A tryptophan on a β-strand is the landmark of this site on the target, a PqqD family peptide modification chaperone from Actinomycetota. The binder is an antibody Fv that covers this strand and the helices beside it.

Target sequence: MKTADDRAVEWVDDEAVVLNPETGDLHYLNAQAAIVYALILEHGYEGGLAEARRMFGAEKGFEGQLAELLADMVERGLLVDG

Starting Fv: VH: EVQLQQSGPELVKPGASVKVSCKASGYTFTSYLIYWVKQNHGESLEWIAYIVPASGDSFYNQKFQGKATVTLDKSSSTAFMHLNSLTSEDSAVYYCARVNPVSNFWGQGTLVTVSA VL: QAVVTQESALTTSPGETVTLTCRSSTGAITKSVSVNWVQEKPDHLFSGLIGVRNYRFPGVPARFSGSLTGDKAVLTITGAQTEDEAIYFCALSHKGRWVFGGGTKLTVL

Backbone model:
């Protein structure tokens, strides 16, 4: 898995809006999703997940939330097979 | 490797304008914000503006409204800051920085000296 | 506008724990305020240390940590080293707009 190429991102503090310039689709990311996405951009998929778990892993239900976030990102085309 | 290469030092007269460039490489230009920061003579820092390469939208500190204009060129992955109507108060080092919630990476700075 | 206040200077010794503080004139620094910590070493060399939610950036030594304590943000250096002699700025962010503190000059003797 990797982040899709050529995505345009507008960050505001710890939230984001991601634009797919080819389709015109806009995807809002709340704070937790935006931070996970930023970590994957910075470190790659596996490195980003390791950092996300270090940052949030003690919070109740995080692994379930992470699975939902990642599935949503794949569905929206923010994460792709690499 | 990530690089932000800023243009060289400027020595200018009061009333002139200057344009500082910040060329980005080693990452996807549209995936991060570009911030501009002034370092004053006493080493204090002030945020000037940021620009969103994705949209071209820019946001300014009210103090720098009318003084600074930030722009970019996606095709060259370069951000620009234009300072107009320069006075000695504008003499400073100016930085660009690549920013998202989990990263900020700074350029080397551009010295601007305004001297009569 | 907000005024962000830091100690102007602190002196410590190698191996000691030192804390740097960052306060806002507009109220307590809560989890809703994004806090960034930046290090300036000689000849205008700036490096990010700590970002939102006290995330320590890659490559930043583990002795650096950020926290919120009472109504202020704190940067802690646990076991300071001589190379930590630098100026440390906090920047508070609201809707992407940064306000810098005055910076703390840390001397390590």
């Amino acid at each position: 898995m990797k982040t899709a190429d050529d995505r345009a991102v507008e960050w505001v503090d710890d939230e984001a809006v991601v634009l797919n310039p080819e389709t015109g689709d806009l995807h809002y990311l709340n704070a937790q999703a935006a931070i996970v996405y930023a970590l994957i951009l910075e470190h790659g998929y596996e490195g980003g997940l390791a950092e996300a778990r270090r940052m949030f892993g003690a919070e109740k239900g995080f692994e379930g939330q992470l699975a939902e976030l990642l599935a949503d990102m794949v569905e929206r085309g923010l994460l792709v097979d690499g | 490797e990530v690089q932000l290469q800023q243009s060289g030092p400027e020595l200018v007269k009061p009333g002139a304008s200057v344009k500082v460039s910040c060329k980005a490489s080693g990452y996807t230009f549209t995936s991060y914000l570009i911030y501009w920061v002034k370092q004053n003579h006493g080493e204090s820092l002030e945020w000037i503006a940021y620009i969103v390469p994705a949209s071209g939208d820019s946001f300014y500190n009210q103090k720098f409204q009318g003084k600074a204009t930030v722009t970019l060129d996606k095709s060259s992955s370069t951000a620009f800051m234009h300072l107009n109507s320069l006075t000695s108060e504008d003499s400073a080092v100016y930085y660009c920085a690549r920013v998202n919630p989990v990263s900020n990476f700074w350029g080397q700075g551009t010295l601007v000296t305004v001297s009569a | 506008q907000a005024v962000v206040t830091q100690e102007s200077a602190l002196t410590t010794s190698p191996g000691e724990t030192v804390t740097l503080t960052c306060r806002s004139s507009t109220g307590a620094i809560t989890k809703s305020v994004s806090v960034n910590w930046v290090q300036e070493k000689p000849d205008h060399l700036f490096s990010g240390l700590i970002g939102v939610r006290n995330y320590r950036f890659p490559g930043v030594p583990a002795r650096f940590s950020g926290s919120l304590t009472g109504d202020k943000a704190v940067l802690t250096i646990t076991g300071a080293q001589t190379e930590d002699e630098a100026i440390y700025f906090c920047a508070l962010s609201h809707k992407g707009r940064w306000v810098f503190g005055g910076g703390t000059k840390l001397t390590v003797l």

All structures and binding outcomes here come from computation, and none has been measured. Numbering runs sequentially along each chain rather than following an antibody scheme. Binder residues carry a VH or VL label, and unlabelled residues belong to the target.

In the starting model, CDR-H1 runs along the strand at Val9 and Trp11, while VH Leu33, VH Asn100 and VH Pro101 gather around the tryptophan. VH Tyr32, VH Arg98 and VH Ser103 converge on Glu42. CDR-L2 lies over the helical surface, and CDR-L3 reaches Asp13. Each step is compared with the template, meaning the best design so far.

## Step 1: VH position 103

VH Ser103Pro, in CDR-H3, is predicted to be strongly deleterious. The serine hydrogen bonds to Glu42, whereas the proline variant cannot be placed reliably on the target. Proline has neither a hydroxyl nor a backbone NH to offer a carboxylate, and it restricts the loop's shape. Either effect could be responsible. The starting design remains the template.

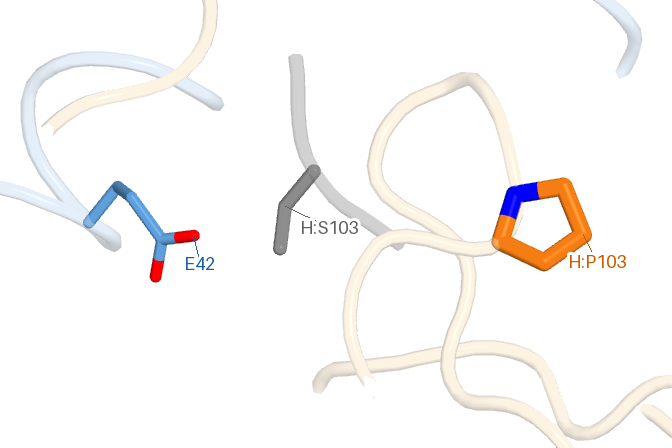
VH Ser103Pro overlaid on the earlier design's pose near Glu42, with the old side chain gray, the new one orange and target residues blue. These views use one predicted model apiece and draw its polar contacts as dashes; the discussion ignores those that don't recur across predictions.

## Step 2: VH position 31

VH Ser31Gly, in CDR-H1, comes out neutral in silico. The serine's hydrogen bond to the Arg7 backbone disappears, as does the contact between VH Thr30 and Ala8. Glycine still bonds to Trp11 through its own backbone, which needs no side chain. The hydroxyl therefore seems to contribute little, and the template is unchanged.

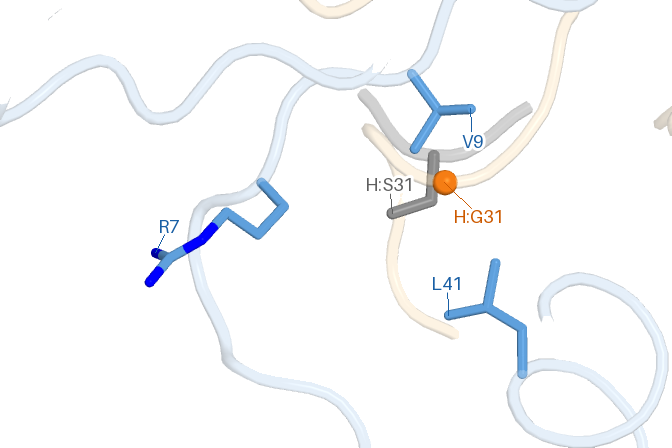
VH Ser31Gly with Arg7, Val9 and Leu41.

## Step 3: VL position 55

With VL Tyr55Trp, in CDR-L2, the modelled interaction gets weaker. Both rings lie against Leu39, Glu51 and Met55, but only tyrosine hydrogen bonds to His43 and Glu51. VL Val52 also loses touch with Ile35. A tyrosine hydroxyl can both donate and accept hydrogen bonds, which probably suits this partly polar patch better than a larger ring does. Tyrosine stays.

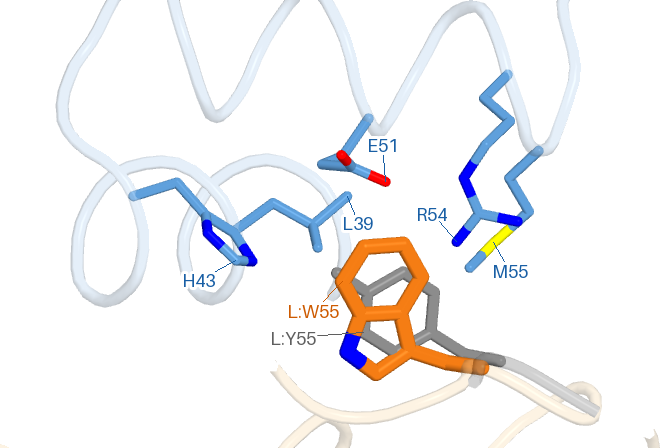
VL Tyr55Trp among Leu39, His43, Glu51, Arg54 and Met55.

## Step 4: VH positions 101 and 103

The CDR-H3 pair VH Pro101Tyr/Ser103Tyr is much less likely to bind, by the model. In the template, the proline rests against Trp11 and Asp14 and the serine bonds to Glu42. The variant has no dependable pose from which to read new contacts. Two large rings may overcrowd a loop that sits close to the target, though neither can be blamed individually. Both are dropped.

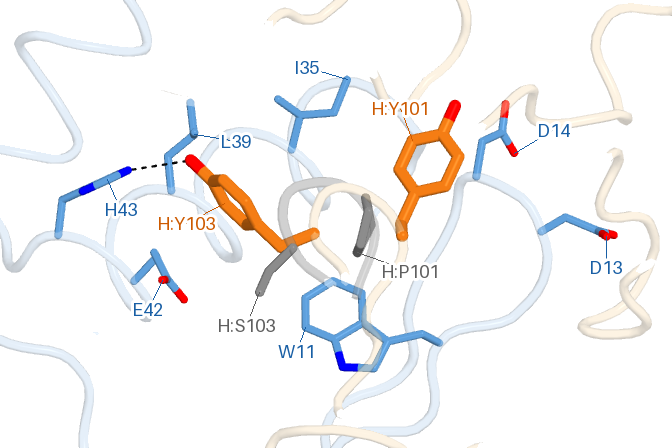
VH Pro101Tyr/Ser103Tyr with Trp11, Asp13, Asp14, Ile35, Leu39, Glu42 and His43.

## Step 5: VH position 100

VH Asn100Ser, also in CDR-H3, leaves predicted binding about where it was. Serine touches Trp11 just as asparagine does. VH Pro101 picks up Ala38, while VH Thr30 loses Ala8 and VH Ser31 loses its bond to the Arg7 backbone. One small polar residue appears to serve as well as another here, so the amide is probably doing nothing specific. The template keeps asparagine.

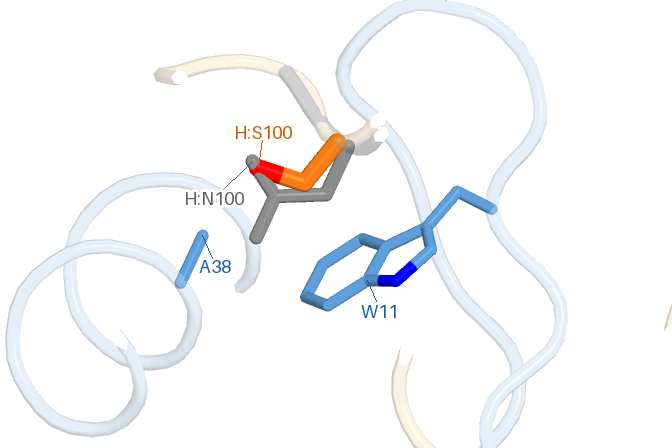
VH Asn100Ser beside Trp11 and Ala38.

## Step 6: VL position 96

VL Gly96Asn, in CDR-L3, outperforms the template in silico. Glycine offers only a backbone hydrogen bond to Asp13. Asparagine keeps it, adds side-chain bonds to the backbone of Trp11 and Asp13, and leans against Val12. A short amide is well suited to pairing with exposed peptide groups at the end of a strand, which plausibly outweighs the lost contact between VL Arg53 and Phe56. This variant becomes the template.

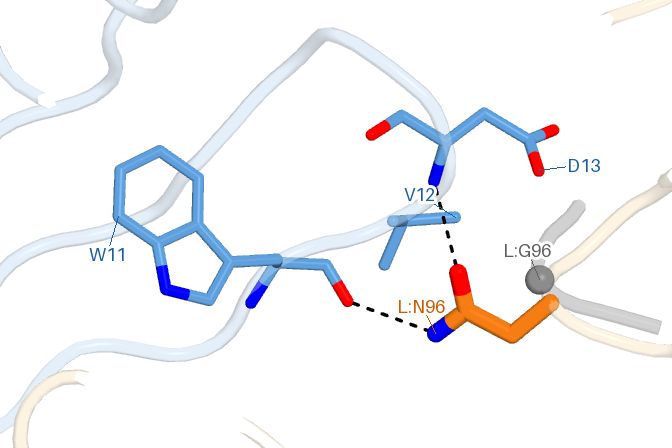
VL Gly96Asn alongside Trp11, Val12 and Asp13.

## Step 7: VH positions 31 and 54

VH Ser31His/Ala54Gly, spanning CDR-H1 and CDR-H2, is predicted to be beneficial. In the current template, VH Ser31 contacts Leu41 and bonds to Trp11 through its backbone. Histidine retains both interactions and reaches into the target's N-terminal loop, lying against Asp5 and hydrogen bonding to the backbone of Asp5 and Arg7. Meanwhile, the contact of VH Ala54 with Ala8 fades to a graze with glycine.

The histidine's reach is the more visible explanation, but glycine could also help by making room near the strand. The pair is not separated, and both mutations enter the template.

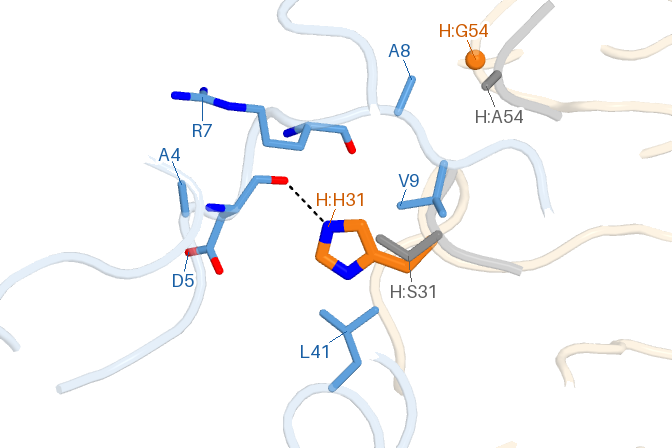
VH Ser31His/Ala54Gly with Ala4, Asp5, Arg7, Ala8, Val9 and Leu41.

## Step 8: VH positions 33 and 103

The modelled interaction gets much weaker with VH Leu33Asn/Ser103Pro. In CDR-H1, leucine's nonpolar contact with Trp11 gives way to a hydrogen bond to that residue's backbone. In CDR-H3, proline only skims Glu42, where serine made a hydrogen bond. VH His31 loses Asp5 and VH Pro101 loses Asp14, although VH Tyr32 gains Trp11 and VH Pro101 gains Ile35.

The proline alone caused a large predicted loss in step 1, so it may account for this one too, leaving the asparagine's effect unknown. Neither is kept.

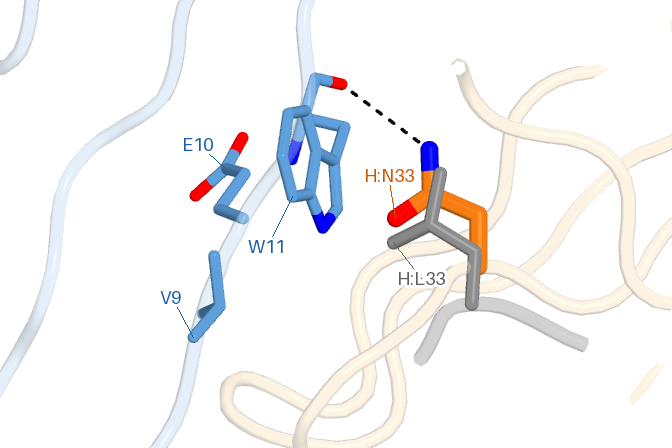
VH Leu33Asn near Val9, Glu10 and Trp11.

## Step 9: VH position 32 and VL position 96

VH Tyr32Phe together with VL Asn96Ala underperforms in silico. Without the hydroxyl, the CDR-H1 ring no longer bonds to Glu42 and only brushes it and Trp11. VH Ser103 loses its bond to Glu42 as well. Alanine in CDR-L3 retains the backbone link to Asp13 but gives up the amide's hydrogen bonds and the Val12 contact.

VL Ser34 now touches Asp13, and VL Arg56 comes close to the similarly charged Arg54. Both mutations remove polar interactions, so the cost cannot be assigned to either one. The template stands.

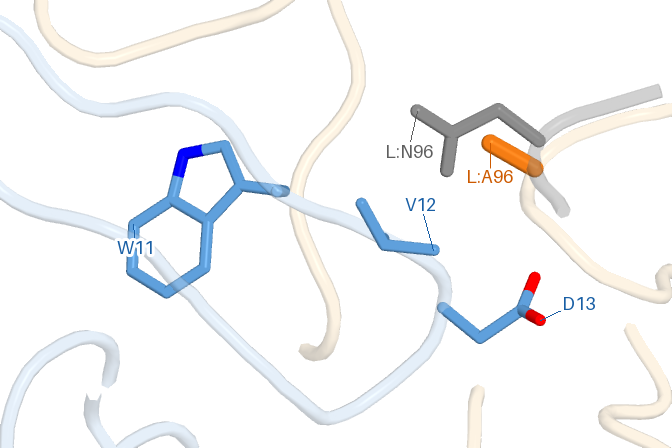
VL Asn96Ala with Trp11, Val12 and Asp13.

## Step 10: VL position 94

VL His94Lys, in CDR-L3, is predicted to be neutral. Histidine is at the very edge of contact with Asp13, and so is lysine. A positive charge near an aspartate looks attractive, but no salt bridge forms, perhaps because the flexible side chain remains mostly in solvent. The mutation is not carried forward.

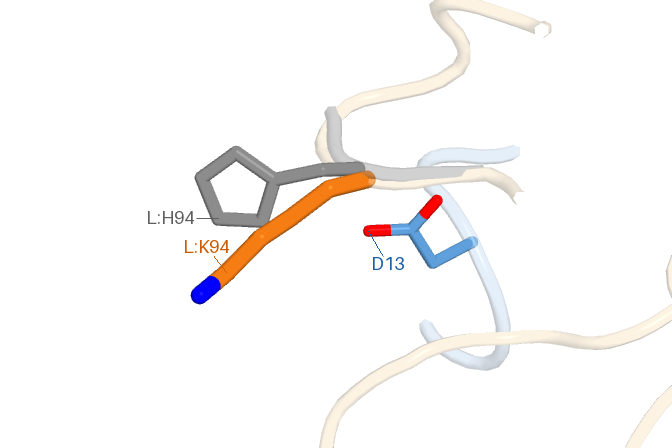
VL His94Lys near Asp13.

## Step 11: VL position 58

By the model, VL Pro58His in CDR-L2 is about as likely to bind as the template. Histidine preserves proline's contact with His43 and also reaches Glu51, forming a hydrogen bond. However, VL Tyr55 loses its bond to His43 and VH Ser103 its bond to Glu42. The gains and losses may simply cancel, which is a reason to check the whole interface after any local improvement. Proline is retained.

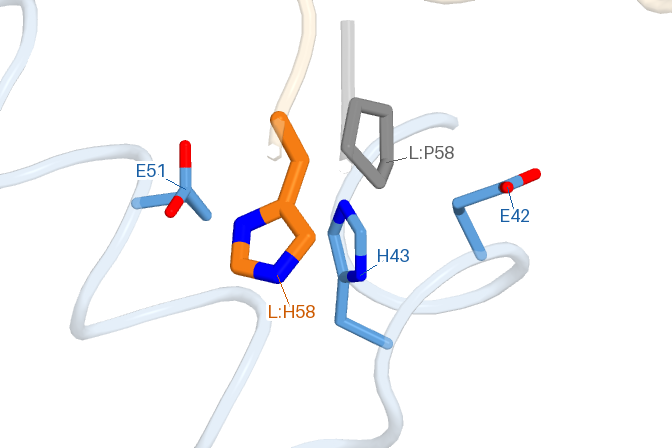
VL Pro58His with Glu42, His43 and Glu51.

## Step 12: VH positions 54 and 98

VH Gly54Gln/Arg98Gly is predicted to be deleterious. Glutamine in CDR-H2 makes fuller contact with Ala8, but glycine at the base of CDR-H3 gives up arginine's salt bridge to Glu42 and has no lasting contact with the target. VH Thr30 also loses its hold on Arg7, Ala8 and Val9.

New contacts from VH Val102 to Ile35, VL Ser34 to Asp13 and VL Tyr55 to Phe56 do not make up the difference. The missing charge pair and the disturbed strand pairing are both plausible causes, and the template is left as it was.

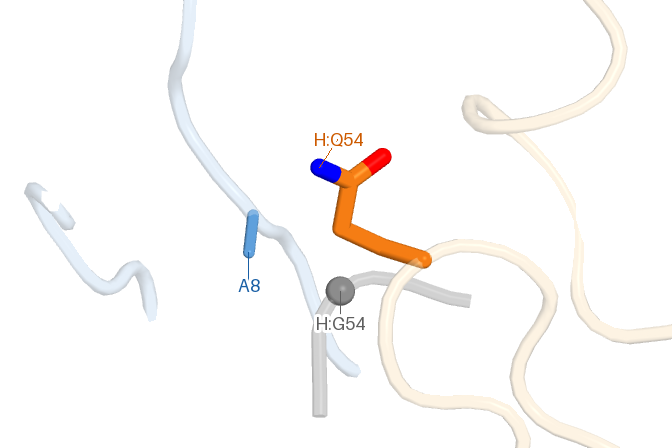
VH Gly54Gln next to Ala8.

## Step 13: VH position 100

VH Asn100Ile makes the modelled interaction stronger. Asparagine touches only Trp11, whereas isoleucine extends from Trp11 to Ala38 and Glu42, joining strand and helix. Since serine made no appreciable difference here, the likely advantage is a branched, nonpolar side chain filling space that the small polar ones leave open. The gain comes despite VL Arg56 moving close to Arg54. Isoleucine joins the template.

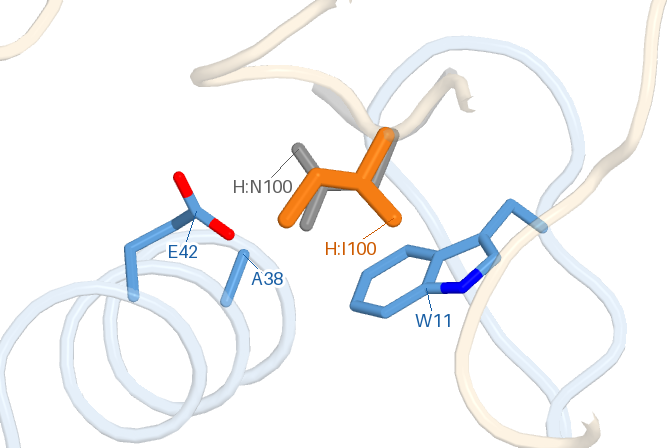
VH Asn100Ile among Trp11, Ala38 and Glu42.

## Step 14: VH position 98

VH Arg98Asn underperforms by a wide margin in silico. Arginine forms a salt bridge with Glu42, and with asparagine the model no longer settles on a trustworthy complex. The replacement is shorter and uncharged, so it probably cannot reach or compensate the carboxylate. This fits the loss in step 12, where arginine was also removed, though the contacts do not explain why that loss was smaller. Arginine stays.

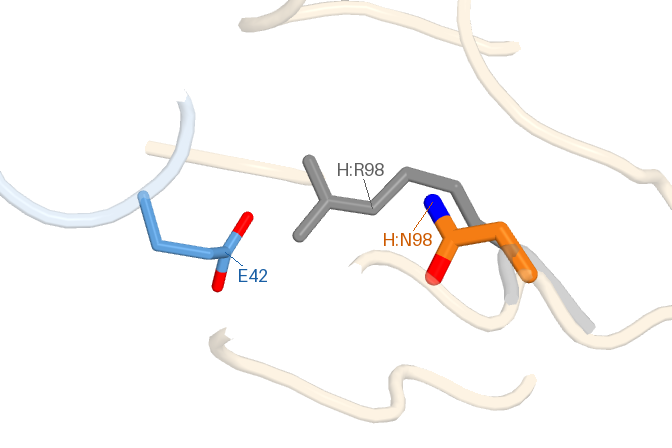
VH Arg98Asn overlaid on the earlier design's pose near Glu42.

## Step 15: VH position 54

With VH Gly54Arg, the Fv is far less likely to bind, by the model. Arginine lies against Ala8, which glycine hardly reaches, and VL Arg56 gains a backbone hydrogen bond to Arg54. But VH Thr30 loses its bonds to the backbone of Arg7 and Val9, and VH His31 loses one to the Ala4 backbone.

VH Thr30 was similarly detached in the variant with glutamine here. This suggests that a long side chain pushes CDR-H1 away from the strand. The template keeps glycine.

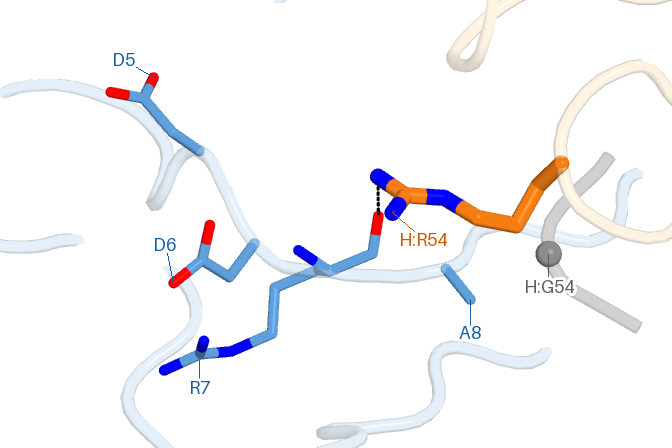
VH Gly54Arg with Asp5, Asp6, Arg7 and Ala8.

## Step 16: VH position 32

A large predicted loss follows VH Tyr32Gln. Tyrosine hydrogen bonds to Glu42, while glutamine makes only glancing contact with Glu42 and Trp11. The neighbouring VH His31 also lets go of Ala4 and Asp5. Neither glutamine nor phenylalanine reproduces the bond, so the position probably needs both the hydroxyl and the rigid ring that places it. The mutation is discarded.

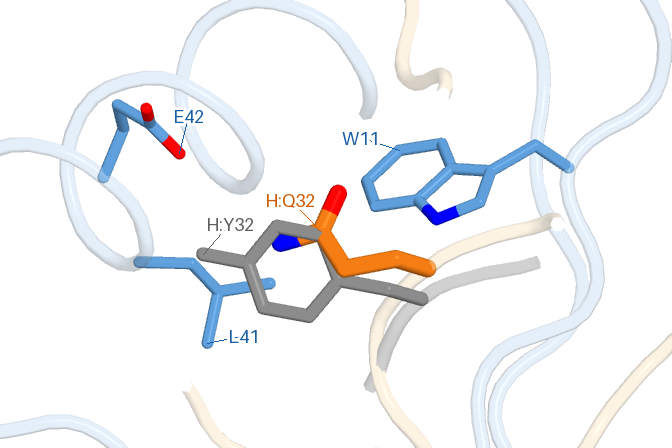
VH Tyr32Gln with Trp11, Leu41 and Glu42.

## Step 17: VL position 96

VL Asn96His is predicted to be strongly deleterious. Locally it looks well connected, with histidine touching Trp11, Val12 and Asp13 and hydrogen bonding to the backbone of each. VH His31 also gains Val9, and VL Arg53 forms a salt bridge with Glu59.

However, asparagine's main-chain bond to Asp13 is gone, as is that of VL Lys95, and both VH Pro101 and VL Val52 lose Asp14. The larger ring may displace the Asp13–Asp14 loop from its neighbours, although the contacts alone do not explain so large a drop. Asparagine is retained.

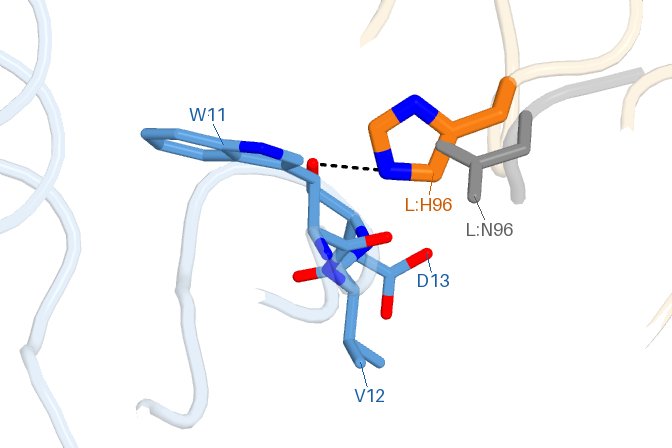
VL Asn96His alongside Trp11, Val12 and Asp13.

## What the predictions favor

The best design overall is the template from step 13, carrying VH Ser31His/Ala54Gly/Asn100Ile and VL Gly96Asn. It far outperforms the starting Fv in silico, and its interface is modelled with confidence.

Final Fv: VH: EVQLQQSGPELVKPGASVKVSCKASGYTFTHYLIYWVKQNHGESLEWIAYIVPGSGDSFYNQKFQGKATVTLDKSSSTAFMHLNSLTSEDSAVYYCARVIPVSNFWGQGTLVTVSA VL: QAVVTQESALTTSPGETVTLTCRSSTGAITKSVSVNWVQEKPDHLFSGLIGVRNYRFPGVPARFSGSLTGDKAVLTITGAQTEDEAIYFCALSHKNRWVFGGGTKLTVL

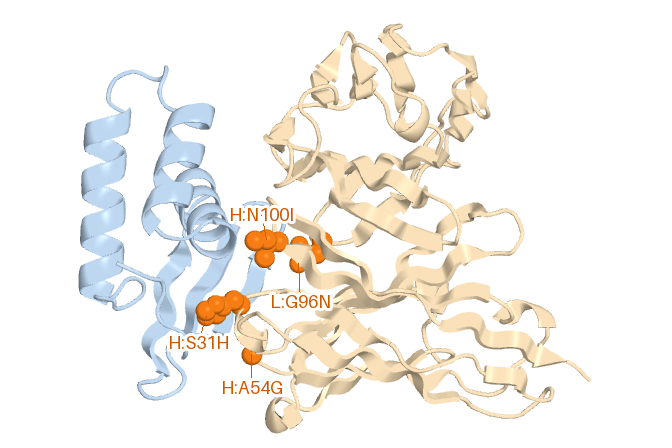
The final complex, with the target pale blue, the binder pale orange and the side chains that differ from the start shown as orange spheres.

Around Trp11, the predictions favor nonpolar side chains. VH Leu33, VH Ile100 and VH Pro101 surround the tryptophan, and VH Val102 continues the surface onto Ala38 and Leu39. Of these, isoleucine has the most direct support.

Glu42 calls for a long positive side chain at VH 98 and well-placed hydroxyls from VH Tyr32 and VH Ser103. Farther along the helical face, VL Tyr55 supplies both a ring for Leu39 and Met55 and a hydroxyl for His43 and Glu51.

The target's exposed backbone is the other main attachment. The model favors keeping VH Thr30 paired with Val9, a compact amide at VL 96, and histidine at VH 31 combined with glycine at VH 54. The mutations tried at VL 58 and VL 94 make little predicted difference.

The predictions argue against proline at VH 103, paired tyrosines at VH 101 and 103, long side chains at VH 54, tryptophan at VL 55 and histidine at VL 96. Above all, they disfavor new contacts that come at the expense of the Glu42 network or the backbone hydrogen bonds along the strand.